Designing a minibinder against an archaeal AAA family ATPase

The target is an AAA family ATPase from the Sulfolobaceae, possibly a single domain of the full protein. Its binding site is a largely nonpolar helical surface bordered by loops, and the binder is a 71-residue miniprotein that meets it with two helices. Every structure and outcome here reflects how a prediction model sees the interface, and none comes from a laboratory measurement.

Target sequence: MISDEGNIILYFNDNRTIIPPPSVPSGLVKMLTILTAISLKPKVLAIDEIENSLHLKYIERLLDILDNFSNDTQIILTTHSPLVIDLVKPSDLIILYKEGSSTKIRRVNKKDEELRNYLVEKGITLSDAYFYGVL

Starting binder sequence: QSKKEKKERKANAKYLLKIIAKLAAKNDKNKKDYIEMLELLKEIAKAEGDDDNDEIIQEIDKLIKKFEKKS

Folding the sequences together gives this model.
């Protein structure tokens, strides 16, 4: 069952574990859940709407920790937060959009160096570029 | 936030912390990463400013000291 926002999903050799958010929102419990999950070294760890219940400064450190485990675990995150978008490398960003009734996917179509130069030239952030539709 | 909900939150936090401690104890080469995880958790517990978090913070501190001693 695709639960509501905030699910954490673990995959181990074709086994899937879904951890729903707690009934009481808590950044501490969410962070404990994520860090426990990555410590189990699943094949895939998916975190829906990573920014929910967590202050941005903790998300930045969380992303650093998750990166240290990324050789062993595929990390999949979703976000609608411009602040989280600005924390990721453009090459890691996957954009979902509607085309008619279908959901389509797209990656950023510029190399990281070329995109960085573009953003500096225009004086905008990566999230600005995403929300303005120029990616 | 009801008293029952706070008790459930605290119980969930203690349970998850025990799992982290067990996983870190199983000869993991990533002791520095576990210490960083524990430091992050401590910062979050302090930032929430809830007196009920004092026990969790104490447990986190014990684990950090344990791993810093290489025991």

On the target, a loop from Pro22 to Ser26 leads into a helix bearing Leu28, Met31, Leu32, Leu35, Thr36 and Ser39. Beside it lie Tyr58, Arg61, Ile65 and Phe69. All edits are to the binder, and each design is compared with the baseline, the best design up to that point.

Design 1. The edits p.Gln1Tyr and p.Ala45Trp give a large predicted loss. The binder's Gln1 has no steady target contact beforehand, whereas Ala45, in helix 2, rests against target Leu28. The edited binder has no reliable pose to inspect, but a plausible inference is that tryptophan cannot fit where a methyl group sits.

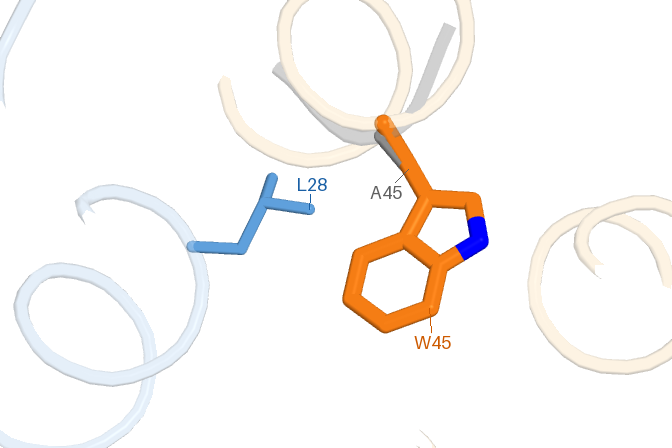
The edit p.Ala45Trp beside target Leu28, with the old side chain gray, the new one orange and target residues blue. The close-ups each come from a single predicted structure, whose polar contacts are dashed; the discussion ignores those that don't recur across predictions.

Design 2. With p.Tyr15Glu and p.Ile20Val, both in helix 1, the modelled interaction gets stronger. Position 15 makes no lasting contact in either form, and Val20 meets target Leu35 and Thr36 as isoleucine does, so these contacts do not explain the gain. Elsewhere, binder Tyr34 gains contact with target Leu35 and a hydrogen bond to Ser39, while binder Leu16 and Ile19 leave target Thr36. The smaller valine may let the helices settle differently. Both edits enter the baseline.

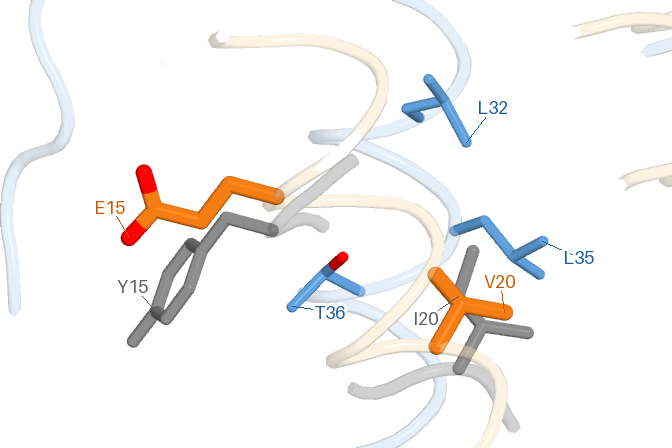
The edits p.Ile20Val and p.Tyr15Glu, with target Leu32, Leu35 and Thr36.

Design 3. Combining p.Asn27Lys and p.Asp33Phe yields a predicted gain. In the binder's loop, Lys27 gives up asparagine's hydrogen bond to the backbone of target Ser39. In helix 2, Asp33 touches only target Phe69, but Phe33 reaches Leu35, Ile38 and Ile65 as well. An aromatic ring suits this nonpolar patch better than a carboxylate, which is costly to strip of water. That is the likelier explanation, although neither edit is tested alone. Both are carried forward.

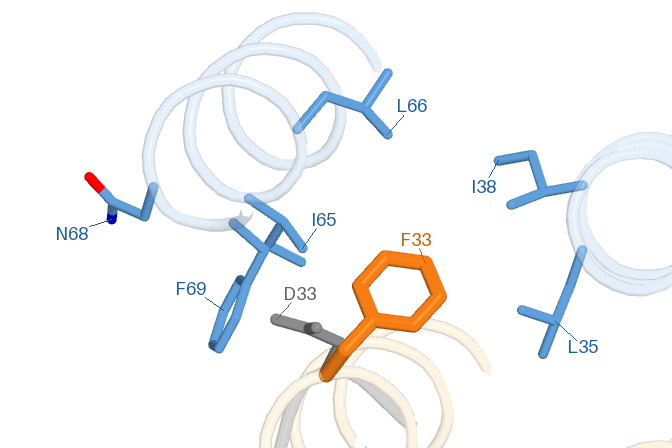
The edit p.Asp33Phe among target Leu35, Ile38, Ile65 and Phe69.

Design 4. The pair p.Phe33His and p.Glu48Ile underperforms heavily in silico. In the baseline, binder Phe33 covers the nonpolar patch, while Glu48 hydrogen-bonds to target Ser26 and the backbone of Gly27 and Leu28. No dependable pose emerges after the edits. Histidine is more polar than phenylalanine and isoleucine's side chain cannot hydrogen-bond, so either could be responsible.

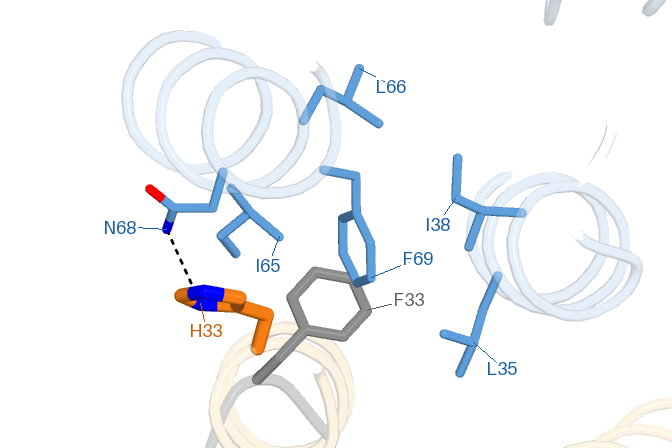
The edit p.Phe33His with target Leu35, Ile38, Ile65 and Phe69.

Design 5. Introducing p.Val20Tyr with p.Glu48Ile brings a large predicted loss. Again the binder cannot be placed with confidence. Tyrosine may be too bulky for the space valine occupies against target Leu35 and Thr36, but the removal of binder Glu48, shared with design 4, could be enough.

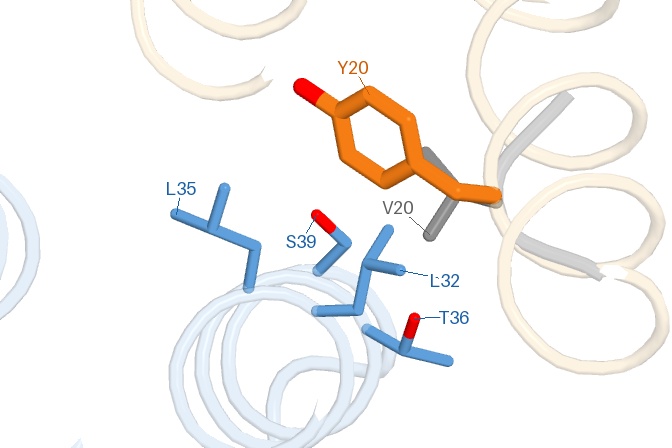
The edit p.Val20Tyr near target Leu32, Leu35, Thr36 and Ser39.

Design 6. After p.Glu5Gln and p.Glu48Leu, the modelled interaction is much weaker. Binder Gln5 keeps glutamate's contact with target Val24. Leu48 touches target Leu28 but forfeits the hydrogen bonds to Ser26, Gly27 and Leu28. Backbone amides at the start of a helix lack partners within it, so a carboxylate probably serves this end of the target helix better than a hydrocarbon.

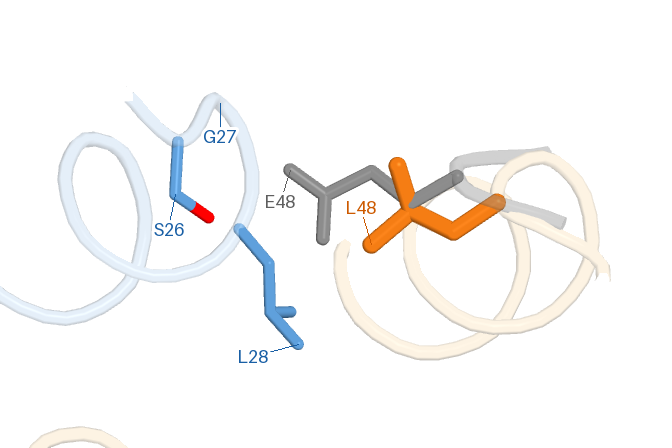
The edit p.Glu48Leu facing target Ser26, Gly27 and Leu28.

Design 7. The edits p.Asn30Trp and p.Glu36Tyr produce a steep predicted loss. Trp30, in the binder's loop, contacts target Phe69 as asparagine does. Tyr36, in helix 2, keeps target Ile65 but loses Phe69, and binder Phe33 slips off target Leu35. The added rings may disturb the existing fit around Phe33.

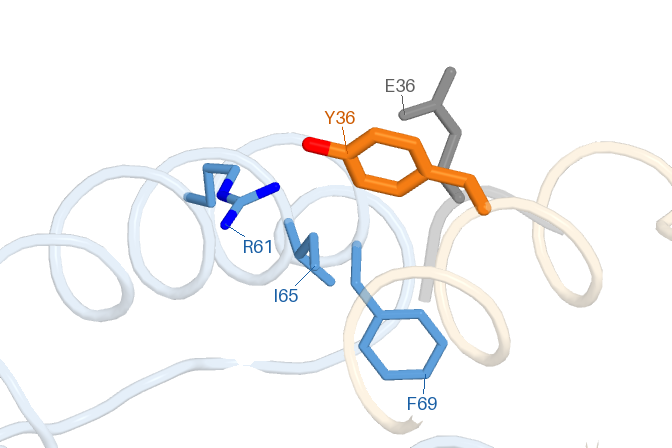
The edit p.Glu36Tyr near target Arg61, Ile65 and Phe69.

Design 8. Carrying p.Leu41Ala and p.Lys42Arg, this design underperforms in silico. Binder Leu41 nestles against target Leu28, Met31 and Leu32, which alanine only grazes. Position 42 has no stable target contact with either side chain. An underfilled hydrophobic center is therefore the likelier cause.

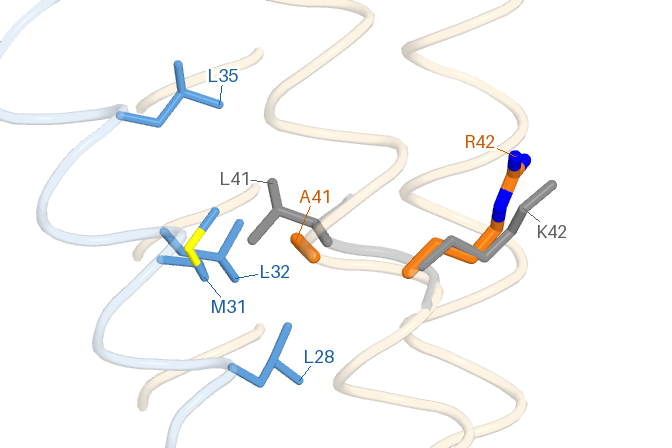
The edits p.Leu41Ala and p.Lys42Arg, with target Leu28, Met31, Leu32 and Leu35.

Design 9. With p.Leu23Asn and p.His30 replacing asparagine, the predicted loss is large. Binder Leu23, in helix 1, lies against target Ser39 and Leu40, and asparagine retains only Ser39. His30 keeps target Phe69 and adds a hydrogen bond to Asp72. That bond apparently cannot offset the other changes, including lost nonpolar contact with Leu40.

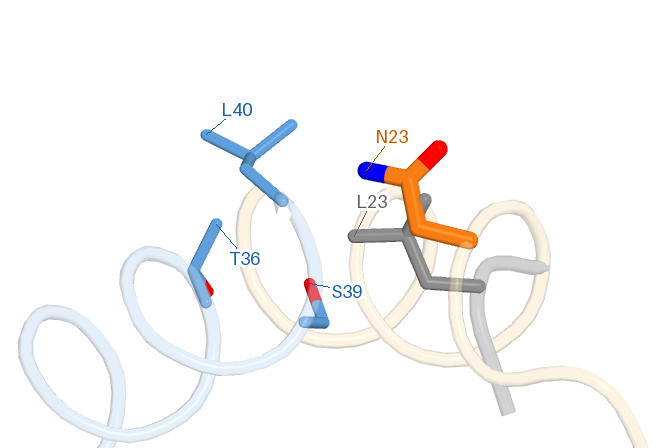
The edit p.Leu23Asn beside target Thr36, Ser39 and Leu40.

Design 10. The edits p.Glu8Lys and p.Lys32Ile weaken the modelled interaction sharply. Binder Glu8 hydrogen-bonds to target Ser23 and touches Val24, whereas lysine scarcely reaches either. At the other end of the site, Ile32 loses lysine's contact with target Phe69, perhaps because it is shorter. Both edges loosen, and their contributions cannot be separated.

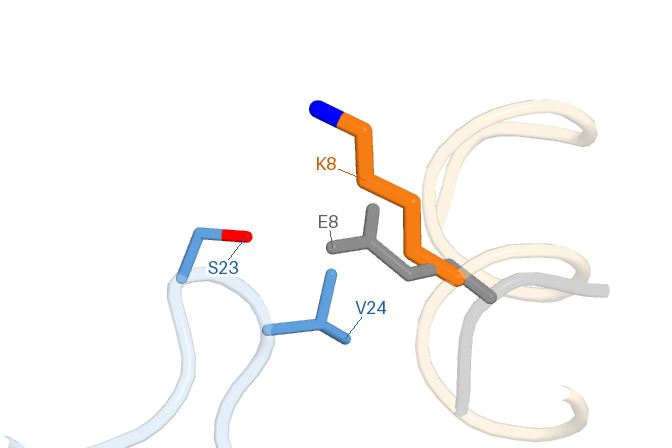
The edit p.Glu8Lys near target Ser23 and Val24.

Design 11. Pairing p.Asn12Met with p.Ala45Gly leaves the predicted interaction essentially unchanged. Binder Met12 keeps asparagine's contact with target Val29 and adds Pro22, while Gly45 nearly loses touch with target Leu28. The effects may cancel, or both may be small. Neither edit is kept.

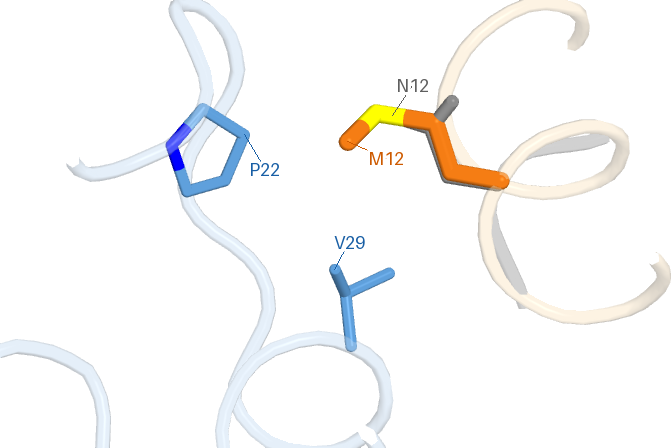
The edit p.Asn12Met with target Pro22 and Val29.

Design 12. For p.Val20Leu with p.Ala47Thr, the result is a predicted loss. Binder Leu20 holds target Leu35 but loses Thr36, and Phe33 also loses target Leu35. Thr47 forms a hydrogen bond to target Tyr58, which alanine only brushes. Leucine's shape may fit less well than that of valine, and threonine is also a poorer helix former than alanine.

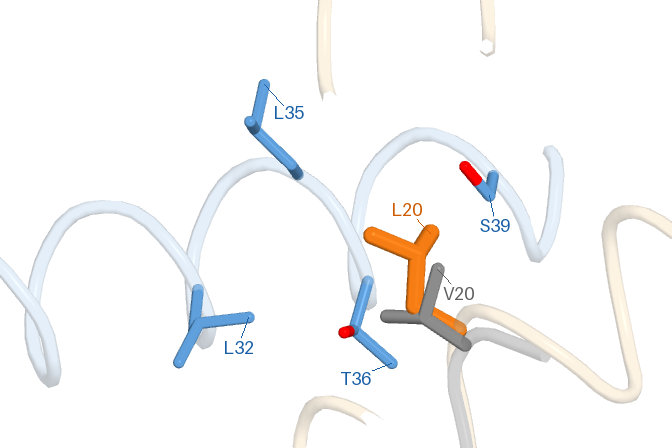
The edit p.Val20Leu against target Leu32, Leu35, Thr36 and Ser39.

Design 13. The combination of p.Leu16Gly and p.Tyr34Val falls far below the baseline in silico. Glycine removes the binder side chain that covers target Leu32 and Thr33, and tends to destabilize a helix. Val34 loses both tyrosine's contact with target Leu35 and its hydrogen bond to Ser39. Each helix gives up a contact surface, so both edits may contribute.

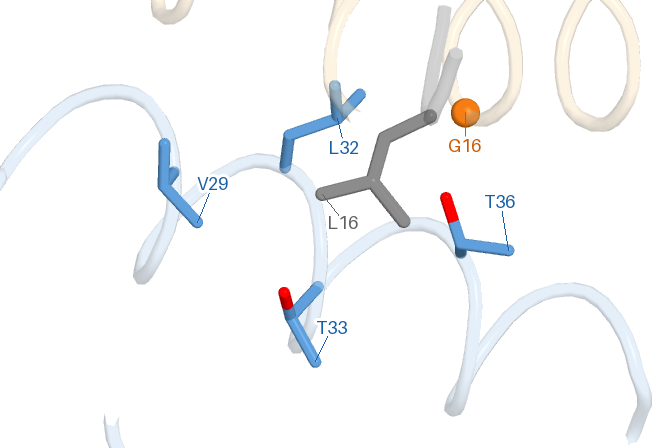
The edit p.Leu16Gly opposite target Val29, Leu32, Thr33 and Thr36.

Design 14. With p.Glu8Asp and p.Leu41Trp, the modelled interaction gets far weaker. The shorter binder Asp8 reaches neither target Ser23 nor Val24. Trp41 keeps leucine's partners and adds target Leu35 and a hydrogen bond to the Leu28 backbone, yet binder Arg9 and Asn12 lose their previous contacts. The large ring may displace helix 1, so additional contacts need not mean a better fit.

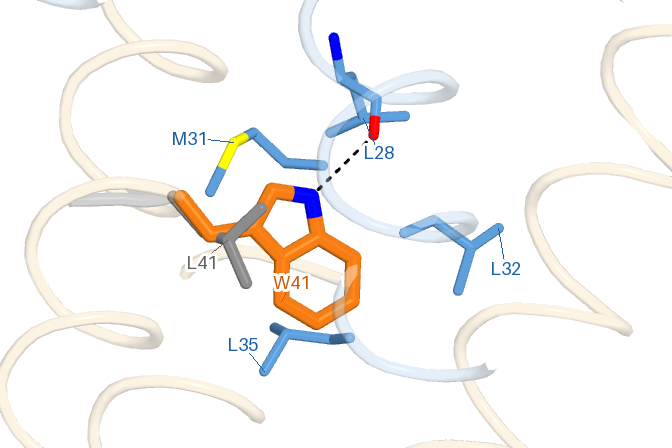
The edit p.Leu41Trp among target Leu28, Met31, Leu32 and Leu35.

Design 15. The edits p.Ala13Glu and p.Tyr34Met cause a large predicted loss. Binder Ala13 touches target Leu28, whereas glutamate lies against Val29 and Leu32, an unfavorable setting for a charge. Met34 maintains neither of tyrosine's interactions with target Leu35 and Ser39. Either change could account for the result.

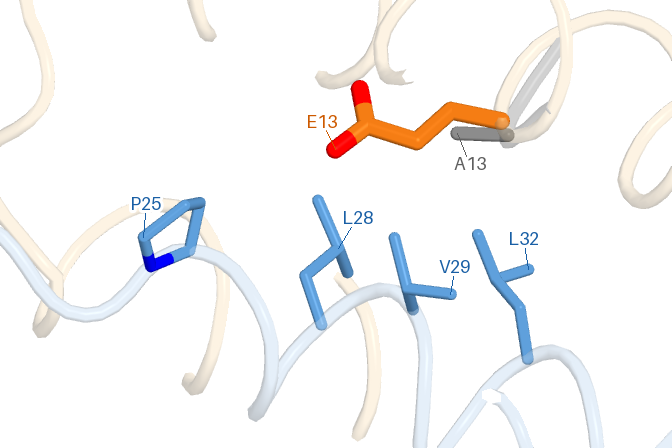
The edit p.Ala13Glu near target Leu28, Val29 and Leu32, with the old binder laid onto the new pose.

Design 16. A binder bearing p.Gln1Phe and p.Glu5Ile underperforms in silico. In the current baseline, its Gln1 hydrogen-bonds to the backbone of target Pro25, while phenylalanine finds no steady partner. Ile5 simply preserves contact with target Val24. Extra hydrophobicity at this edge seems to offer nothing in exchange for the bond.

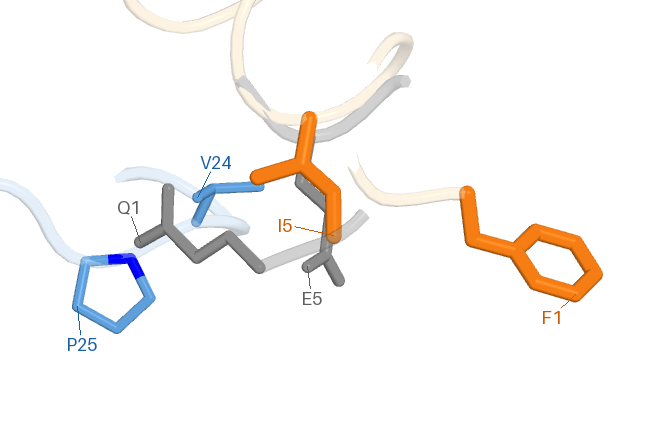
The edits p.Glu5Ile and p.Gln1Phe beside target Val24 and Pro25.

Design 17. Together, p.Val20Leu and p.Glu48Ser give a severe predicted loss. Binder Leu20 again loses target Thr36, and Ser48 makes none of glutamate's contacts with target Ser26, Gly27 and Leu28. Design 12 shares the leucine but suffers less, which points toward position 48. Polarity alone seems insufficient there without reach or charge.

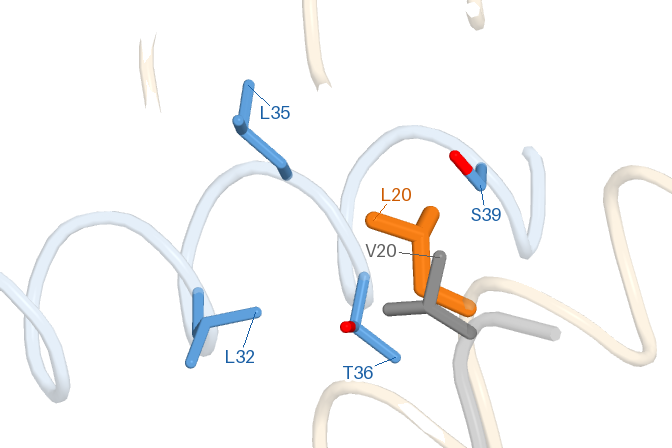
The edit p.Val20Leu with target Leu32, Leu35, Thr36 and Ser39.

Design 18. Under p.Leu23Phe and p.Tyr34His, the modelled interaction weakens. Binder Phe23 retains target Leu40 but leaves Ser39. His34 makes only glancing contact with target Leu35 and Ser39, losing tyrosine's hydrogen bond. Both edits thus loosen the hold on Ser39, a plausible source of the decline.

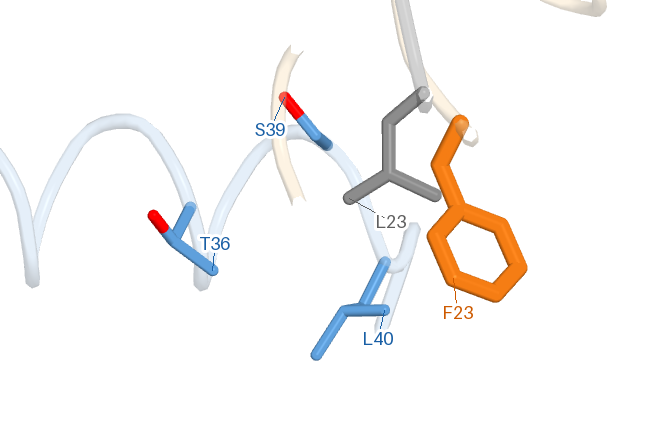
The edit p.Leu23Phe near target Thr36, Ser39 and Leu40.

Design 19. The edits p.Gln1Leu and p.Ala13Trp underperform by a wide margin in silico. Binder Leu1 trades the hydrogen bond to target Pro25 for contact with Val24. Trp13 loses target Leu28 and hardly meets Val29 or Leu32, while binder Glu48 loses its bond to target Ser26. As in design 15, a larger residue at position 13 may push the surfaces out of register.

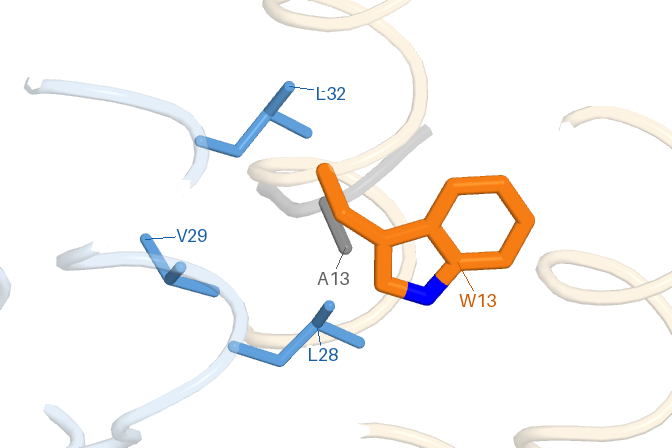
The edit p.Ala13Trp near target Leu28, Val29 and Leu32.

The best design overall is design 3, which carries p.Tyr15Glu, p.Ile20Val, p.Asn27Lys and p.Asp33Phe. It far outperforms the starting binder in silico, and its interface is predicted with confidence.

Final binder sequence: QSKKEKKERKANAKELLKIVAKLAAKKDKNKKFYIEMLELLKEIAKAEGDDDNDEIIQEIDKLIKKFEKKS

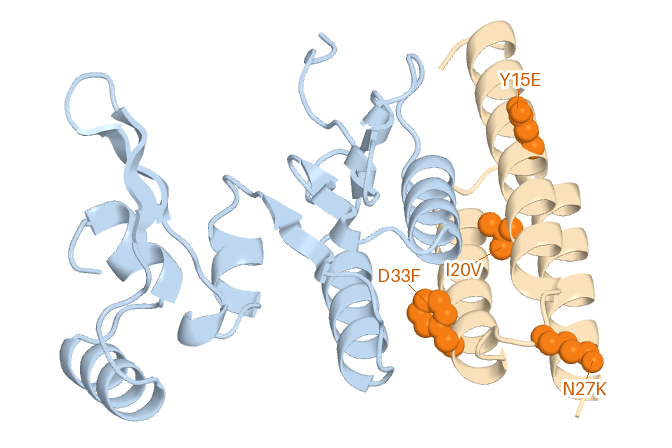
The final complex, with the target pale blue, the binder pale orange and side chains that differ from the start as orange spheres.

Because edits come in pairs, preferences at individual positions remain inferences. The predictions favor a closely fitted nonpolar center, with binder Phe33 on the patch formed by target Leu35, Ile38, Ile65 and Phe69. Medium-sized aliphatic residues suit the target's central helix: binder Leu16 at Leu32, Val20 at Leu35 and Thr36, Leu23 at Leu40, and Leu41 at Leu28 and Met31. Binder Met37, Leu40 and Ile44 extend this surface, and Glu43 forms a salt bridge with target Arg61, although none of these is varied.

Around that center, the predictions favor polar side chains long enough to reach their partners: binder Glu48 at the start of the target helix, Tyr34 at target Ser39 and Glu8 at target Ser23. Binder positions 13 and 45, facing target Leu28, appear best kept small. The changes to avoid are bulky rings in those tight spaces, shortened hydrophobic side chains in the center, and replacements that sacrifice the hydrogen bonds at the rim.